A binder for this site on a DUF4404 family protein from Gammaproteobacteria faces a problem of mixed chemistry. The helical surface interleaves greasy side chains with amides and charged groups, so a partner must cover the former without stranding the latter.

Target sequence: MSEDKLRQELERLKEEAAKLPSDDAAGRARLDEVIKRVESKLAEDQDDDDEGLFDQLQESVSHFEAEHPRATAILNDIMVTLSNMGI

Starting design, a 64-residue minibinder: SLRRRLKRLYNAAYPAVYVTVRDEAEAAGYSEEEAFKMARSAQKKIKEFFEKLFEEVDELEKNQ

The two are predicted to dock like this:
């Protein structure tokens, strides 16, 4: 249930990453790294860096802020879902 | 430790305040842009509040 929601949120984030301007390679790389880390957490079911993942997600919200409000919203949705899963 | 427990609380509260304020603002008829600004403002306040708490915890641990 919550894993399916997280996968749906990740797909939305991938779509937003694809919409970034072609000259924003750093922004795209940041979203790709977040996506990779969340996907890795789903696949491995390990808890040994949960706080680091939240730090990275929180930093990404601050980074994208007003310039990318849809990405910011999805990042917050992902964090709520992770928190609900007990991560 | 107290710091670790507060960090878990912060990790839950930080995104939850955004989602709650955004959803309530949209339900009240604010535009998406207005709701976003309100949610981010609330989220920044939560971040500042917890940063002060973390500073207090760090000071307590220094004195031990």
């Amino acid at each position: 249930m919550s894993e399916d929601k997280l996968r749906q949120e990740l797909e939305r984030l991938k779509e937003e990453a694809a919409k970034l301007p072609s000259d924003d390679a750093a922004g795209r790389a940041r979203l790709d790294e977040v996506i990779k880390r969340v996907e890795s957490k789903l696949a491995e079911d390990q808890d040994d860096d949960d706080e680091g993942l939240f730090d990275q997600l929180q930093e990404s919200v601050s980074h994208f802020e007003a310039e990318h409000p849809r990405a910011t919203a999805i990042l917050n949705d992902i964090m709520v879902t992770l928190s609900n899963m007990g991560i | 430790s107290l710091r670790r427990r507060l960090k878990r609380l912060y990790n839950a509260a930080y995104p939850a305040v955004y989602v709650t304020v955004r959803d309530e603002a949209e339900a009240a008829g604010y535009s998406e842009e207005e709701a976003f600004k309100m949610a981010r403002s609330a989220q920044k306040k939560i971040k500042e509040f917890f940063e002060k708490l973390f500073e207090e915890v760090d000071e307590l641990e220094k004195n031990q």

Nothing here is measured: every structure and every effect on binding is a prediction. Each round makes substitutions in the binder and compares the variant with the parent, the best design so far.

## Round 1: positions 14 and 18

Q: Would a variant with Tyr14 to Asn and Tyr18 to Met outcompete the parent?

A: No, it is predicted to lose by a wide margin. Asn14 hydrogen-bonds to target Gln58 but gives up tyrosine's packing against that residue and Met79. Met18 still lies against target Ala73 and Asn76, while binder Arg40 loses its packing. Removing the aromatic rings may be costly, but the substitutions cannot be judged separately here.

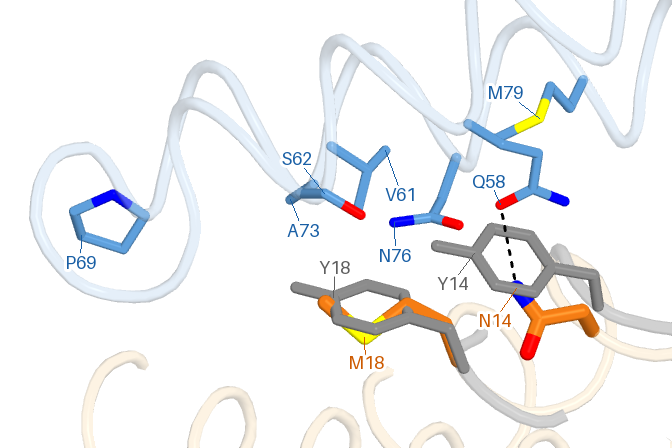
Tyr14 to Asn and Tyr18 to Met near target Gln58, Ala73, Asn76 and Met79, with old side chains gray, new ones orange and target residues blue. These views use one predicted model apiece and draw its polar contacts as dashes; the discussion ignores those that don't recur across predictions.

## Round 2: position 16

Q: Is the Ala16 to Leu variant a stronger or weaker binder than the parent?

A: Much weaker, by prediction. Ala16 grazes target Val80, whereas Leu16 finds no lasting contact and the binder shifts position. The added bulk may disturb docking in this parent, though so small an original contact explains little.

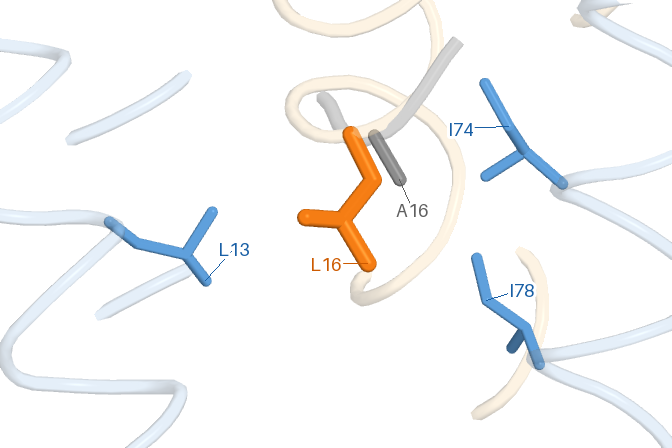
Ala16 to Leu, with the designs superimposed, near target Leu13, Ile74 and Ile78.

## Round 3: positions 15 and 18

Q: Would Pro15 to Lys with Tyr18 to Leu compromise the binder's hold?

A: Yes, the computed hold weakens severely. In the parent, Pro15 nestles against target Asn76, Met79 and Val80, and Tyr18 covers Ala73 and Asn76. The variant cannot be placed reliably on the target. A charge on that largely greasy patch could be responsible, as could the missing aromatic ring.

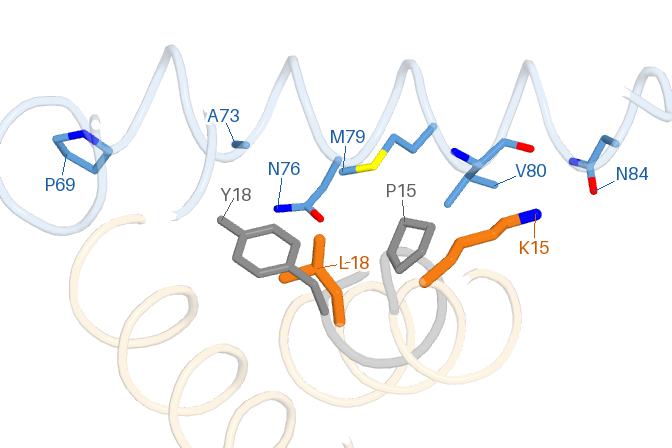
Pro15 to Lys and Tyr18 to Leu, with the designs superimposed, near target Ala73, Asn76, Met79 and Val80.

## Round 4: positions 8 and 12

Q: With Arg8 to Glu and Ala12 to Val, would binding suffer?

A: Yes, predicted binding suffers badly. Arg8 and Ala12 brush target Glu51 and Ser83 respectively, and neither replacement keeps a stable contact. The binder moves, pulling its Tyr14 off target Met79 and its Val19 off Val80. Repulsion between the new glutamate and target Glu51 is one possible cause.

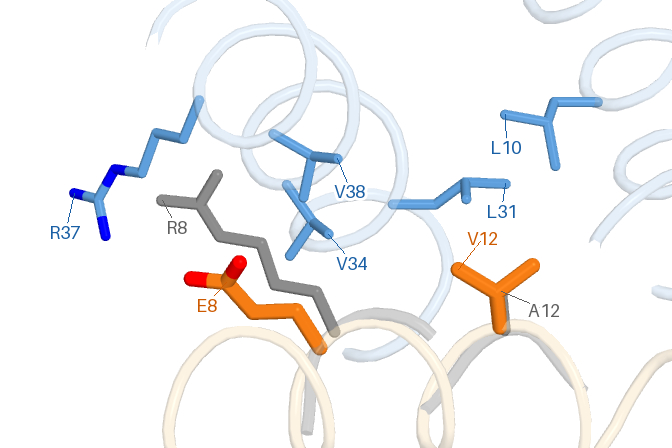
Arg8 to Glu and Ala12 to Val, with the designs superimposed, near target Leu31, Val34, Arg37 and Val38.

## Round 5: position 12

Q: Would Ala12 to Val alone outcompete the parent?

A: Yes, it is predicted to win, and it becomes the new parent. Like alanine, Val12 only skims target Ser83, but binder Lys7 gains a hydrogen bond to target Gln58, so the benefit may be indirect. This points to Glu8, alone or in combination, as the trouble in round 4.

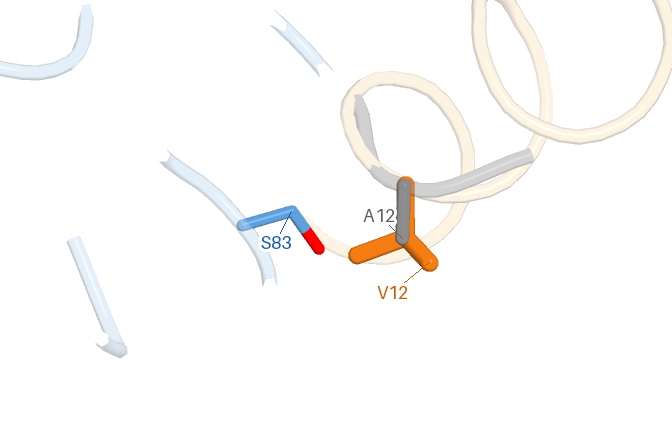
Ala12 to Val beside target Ser83.

## Round 6: position 14

Q: How does Tyr14 to Asn alone compare with the parent?

A: It fares worse; modelled binding drops. Tyrosine rests against target Gln58 and Met79, which the short asparagine hardly reaches, and binder Lys7 loses its hydrogen bond to Gln58. A small amide seems a poor stand-in for a broad ring.

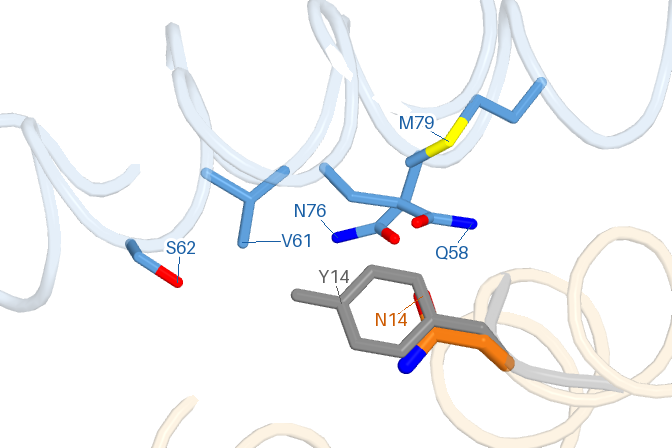
Tyr14 to Asn near target Gln58, Asn76 and Met79.

## Round 7: position 14

Q: Would Tyr14 to Trp loosen the binder's grip?

A: Unlikely; the predicted grip stays about the same. Tryptophan preserves the packing against target Gln58 and Met79 and extends to Val61. There is apparently room for a larger ring but no reward for it, and Tyr14 stays.

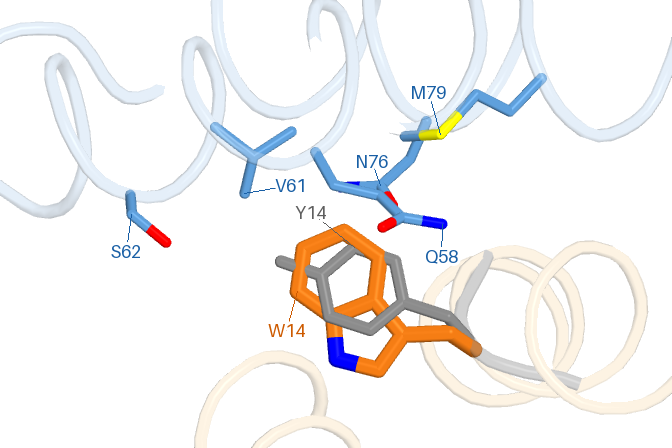
Tyr14 to Trp near target Gln58, Val61 and Met79.

## Round 8: position 14

Q: If Tyr14 to Met is made, does binding suffer?

A: Yes, a large loss is predicted. Methionine still meets target Gln58 but misses Met79, and the hydrogen bond from binder Lys7 disappears. Hydrophobicity alone seems insufficient, perhaps because a flexible chain lacks a ring's flat, rigid face.

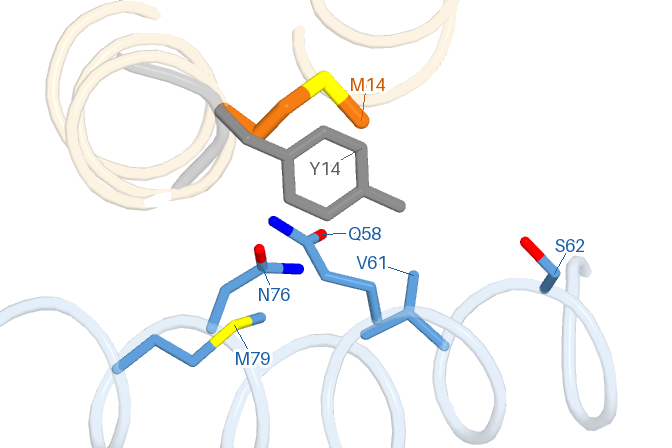
Tyr14 to Met near target Gln58 and Met79.

## Round 9: positions 12 and 40

Q: Could Val12 to Ile with Arg40 to Lys beat the parent?

A: Probably not; they are evenly matched in prediction, and the parent stays. Ile12 remains at the fringe by target Ser83. Lys40 leans on target Glu65, without arginine's salt bridge to it or contact with Val61. Binder Lys44 also loses its bridge to Glu65, while Tyr18 gains target Thr72. These bridges may be dispensable, or the new packing may compensate.

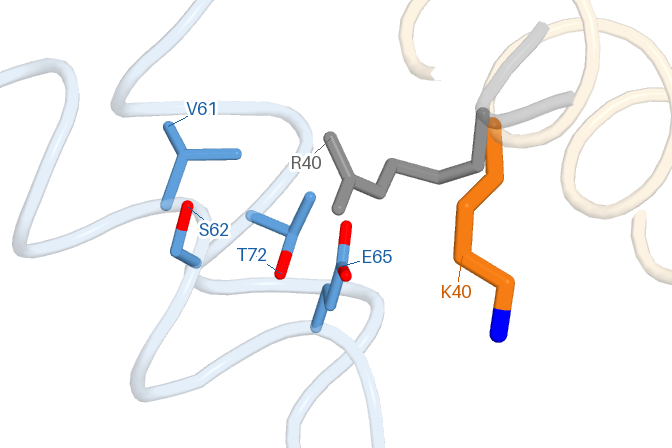
Arg40 to Lys near target Val61 and Glu65.

## Round 10: position 6

Q: Does Leu6 to Val help or hurt binding?

A: Neither; computed binding is about the same. Neither side chain has a persistent contact with the target, which fits the lack of effect. Leu6 is kept.

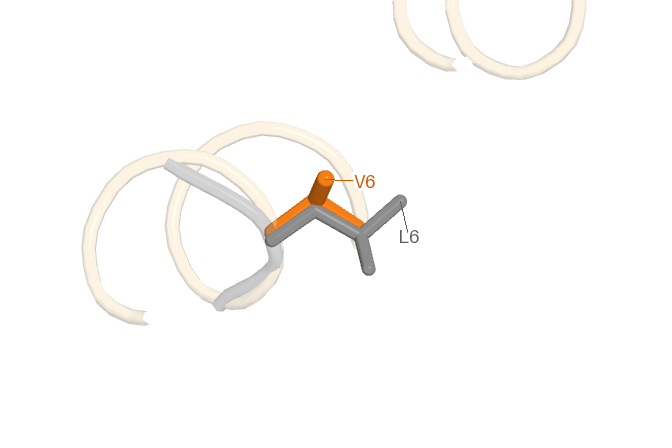
Leu6 to Val, with no target residue close enough to draw.

## Round 11: positions 36 and 49

Q: Would Phe36 to His with Phe49 to Glu compromise the hold?

A: Unlikely; the hold is predicted to tighten, and both substitutions enter the parent. His36 keeps phenylalanine's packing against target Pro69 and Thr72, trades Ala66 for Glu65, and hydrogen-bonds to the Glu65 backbone. Binder Glu32 also gains a salt bridge to target Arg70. A ring that can both pack and hydrogen-bond plausibly suits this spot. Position 49 stays off the interface, but its contribution cannot be excluded.

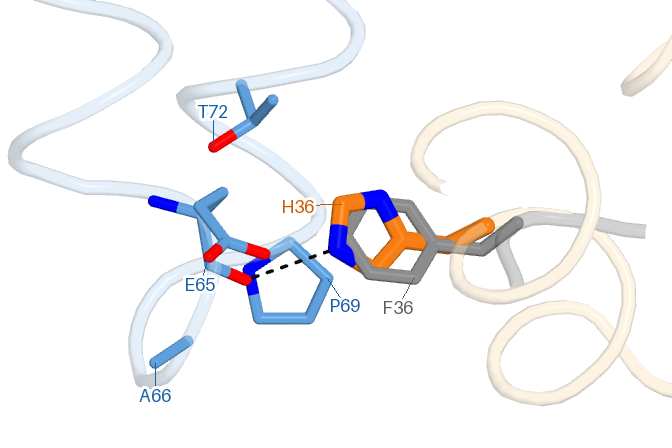
Phe36 to His near target Glu65, Ala66, Pro69 and Thr72.

## Round 12: position 18

Q: Would binding suffer with Tyr18 to Lys?

A: Yes, predicted binding falls sharply. Tyr18 spreads over target Thr72, Ala73 and Asn76, and with lysine no dependable binding arrangement emerges. These small or uncharged neighbours probably favor a broad cover over a slender, charged chain. Rounds 1 and 3 fit that reading, although only this round isolates the position.

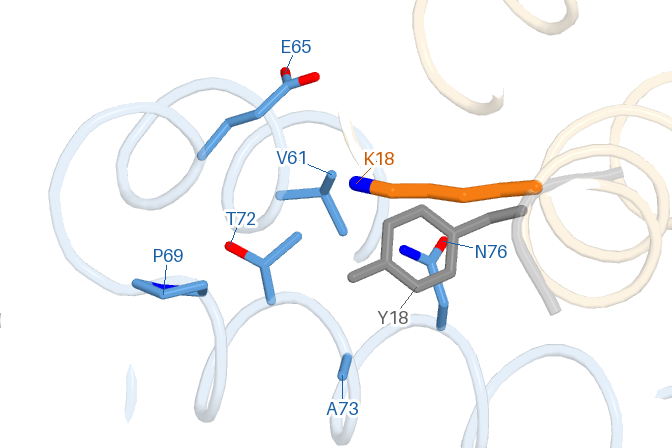
Tyr18 to Lys near target Thr72, Ala73 and Asn76.

## Round 13: position 32

Q: Would Glu32 to Gln outcompete the parent?

A: Probably not; the two look level in prediction, so Glu32 stays. Neutral glutamine gives up the salt bridge to target Arg70 and makes no lasting contact instead. That bridge therefore seems unlikely to account for the gain in round 11.

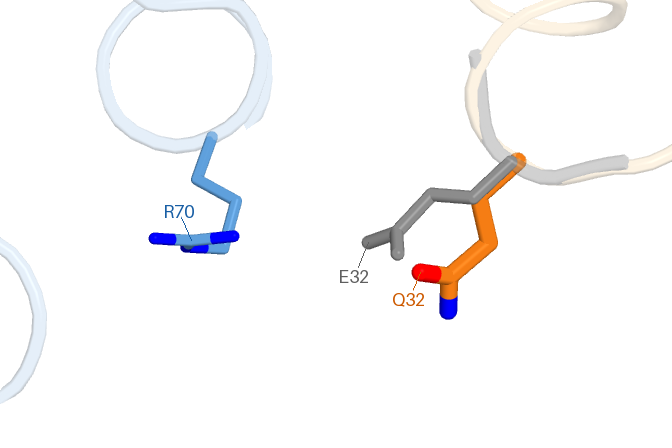
Glu32 to Gln near target Arg70.

## Round 14: position 14

Q: Does Tyr14 to His strengthen or weaken binding?

A: Neither; modelled binding barely changes, and tyrosine remains. Histidine lies against target Gln58 but lets go of Met79. Methionine does likewise and fares far worse, so the useful feature appears to be an aromatic ring against Gln58, rather than reach to Met79.

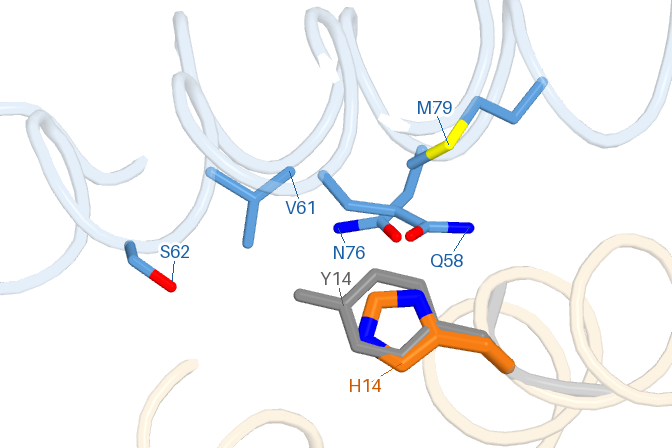
Tyr14 to His near target Gln58 and Met79.

## Round 15: positions 16 and 26

Q: Would Ala16 to Leu with Glu26 to Leu weaken the hold?

A: Unlikely; the expected hold is about the same, and neither is adopted. Leu16 grazes target Val80 as alanine does, and position 26 stays clear of the target. The contrast with round 2 suggests that leucine's effect depends on the parent or its companion substitution; the contacts do not say which.

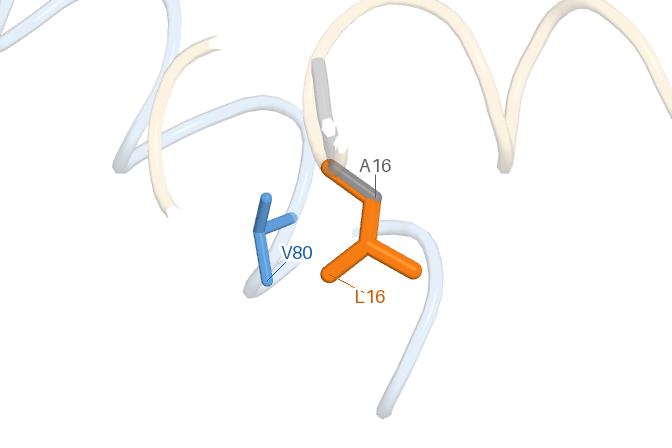
Ala16 to Leu beside target Val80.

## Round 16: positions 12 and 19

Q: If Val12 to Ile and Val19 to Ile are made, does binding suffer?

A: Yes, it is predicted to decline. Ile12 again just skims target Ser83. Ile19 keeps target Asn76 but exchanges Val80 for Asp77, a poorer partner for a hydrocarbon. Since Ile12 is tolerated in round 9, position 19 is the likelier cause, though it is not tested alone.

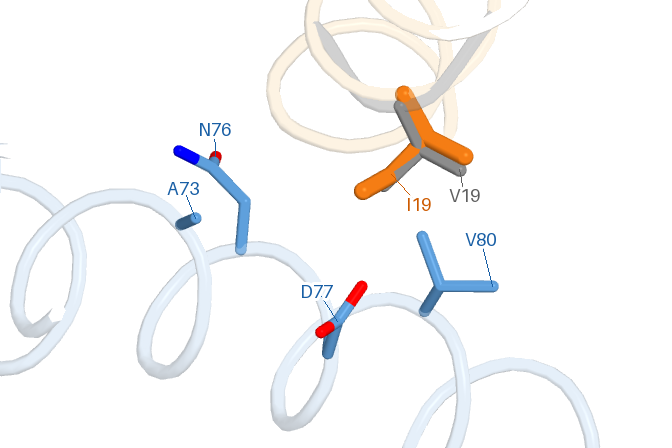
Val19 to Ile near target Asn76, Asp77 and Val80.

## Round 17: position 10

Q: Would Tyr10 to Ile win out over the parent?

A: No, it is predicted to lose. Both residues only brush target Gln58, so the contacts do not explain the drop. Tyrosine may help support the binder's own structure.

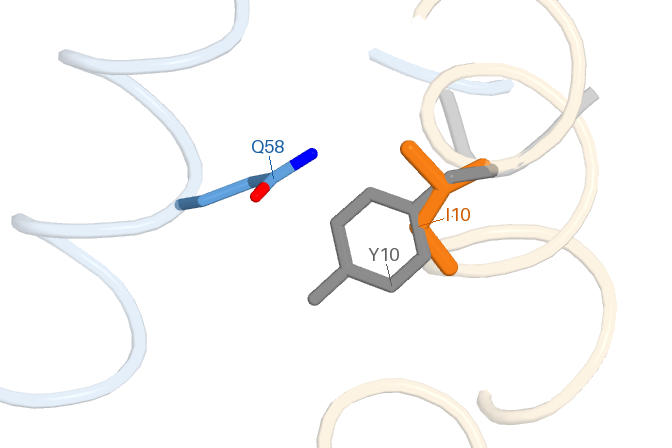
Tyr10 to Ile near target Gln58.

## Round 18: positions 11 and 36

Q: Does a variant with Asn11 to Gly and His36 to Leu bind more or less tightly than the parent?

A: Less tightly; computed binding drops. Glycine forfeits asparagine's packing against target Phe54 and its hydrogen bond to Gln58, and may also loosen the helix. Leu36 retains only target Pro69, losing Thr72 and Glu65, including the backbone hydrogen bond. Either loss could be responsible.

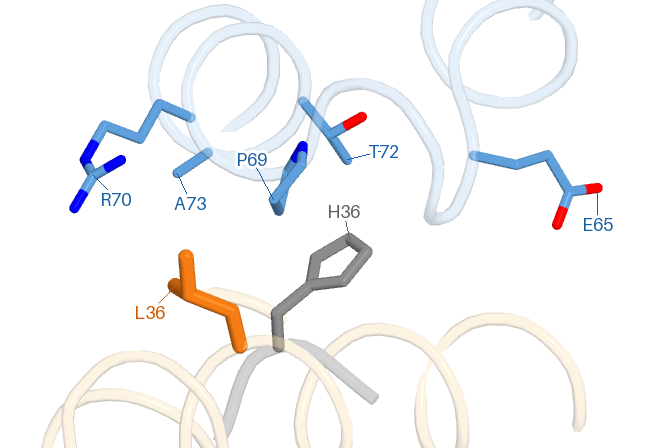
His36 to Leu near target Glu65, Pro69 and Thr72.

## What this target wants

The best design is the round 11 variant, carrying Ala12 to Val, Phe36 to His and Phe49 to Glu. It is predicted to bind far better than the start, with a confidently modelled interface.

Final design: SLRRRLKRLYNVAYPAVYVTVRDEAEAAGYSEEEAHKMARSAQKKIKEEFEKLFEEVDELEKNQ

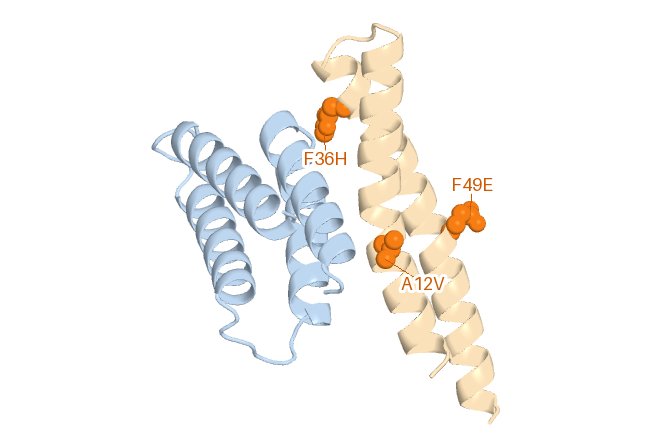
The final complex, with the target pale blue, the binder pale orange and side chains that differ from the start as orange spheres.

On the binder's first helix, the predictions favor an aromatic ring at position 14 against target Gln58, whether Tyr, Trp or His, and Tyr18 over target Thr72, Ala73 and Asn76. Compact Pro15 and Val19 cover the patch around target Val80, and Asn11 meets Phe54 and Gln58, although these three are changed only alongside other positions. Val12 and Tyr10 are favored despite their slight contacts.

On the second helix, the predictions favor His36, taken together with Glu49, for a ring that packs and reaches the backbone of target Glu65. Binder Lys7, Arg22, Arg40 and Lys44 pair with the target's acidic residues, but salt bridges are not all essential: those from positions 32, 40 and 44 can be lost at little predicted cost.

The predictions argue against Asn or Met at position 14, Lys at 18 and Ile at 10. More tentatively, they disfavor an acid at 8, a charge at 15 and extra bulk at 19, while leucine at 16 is a risk that depends on context.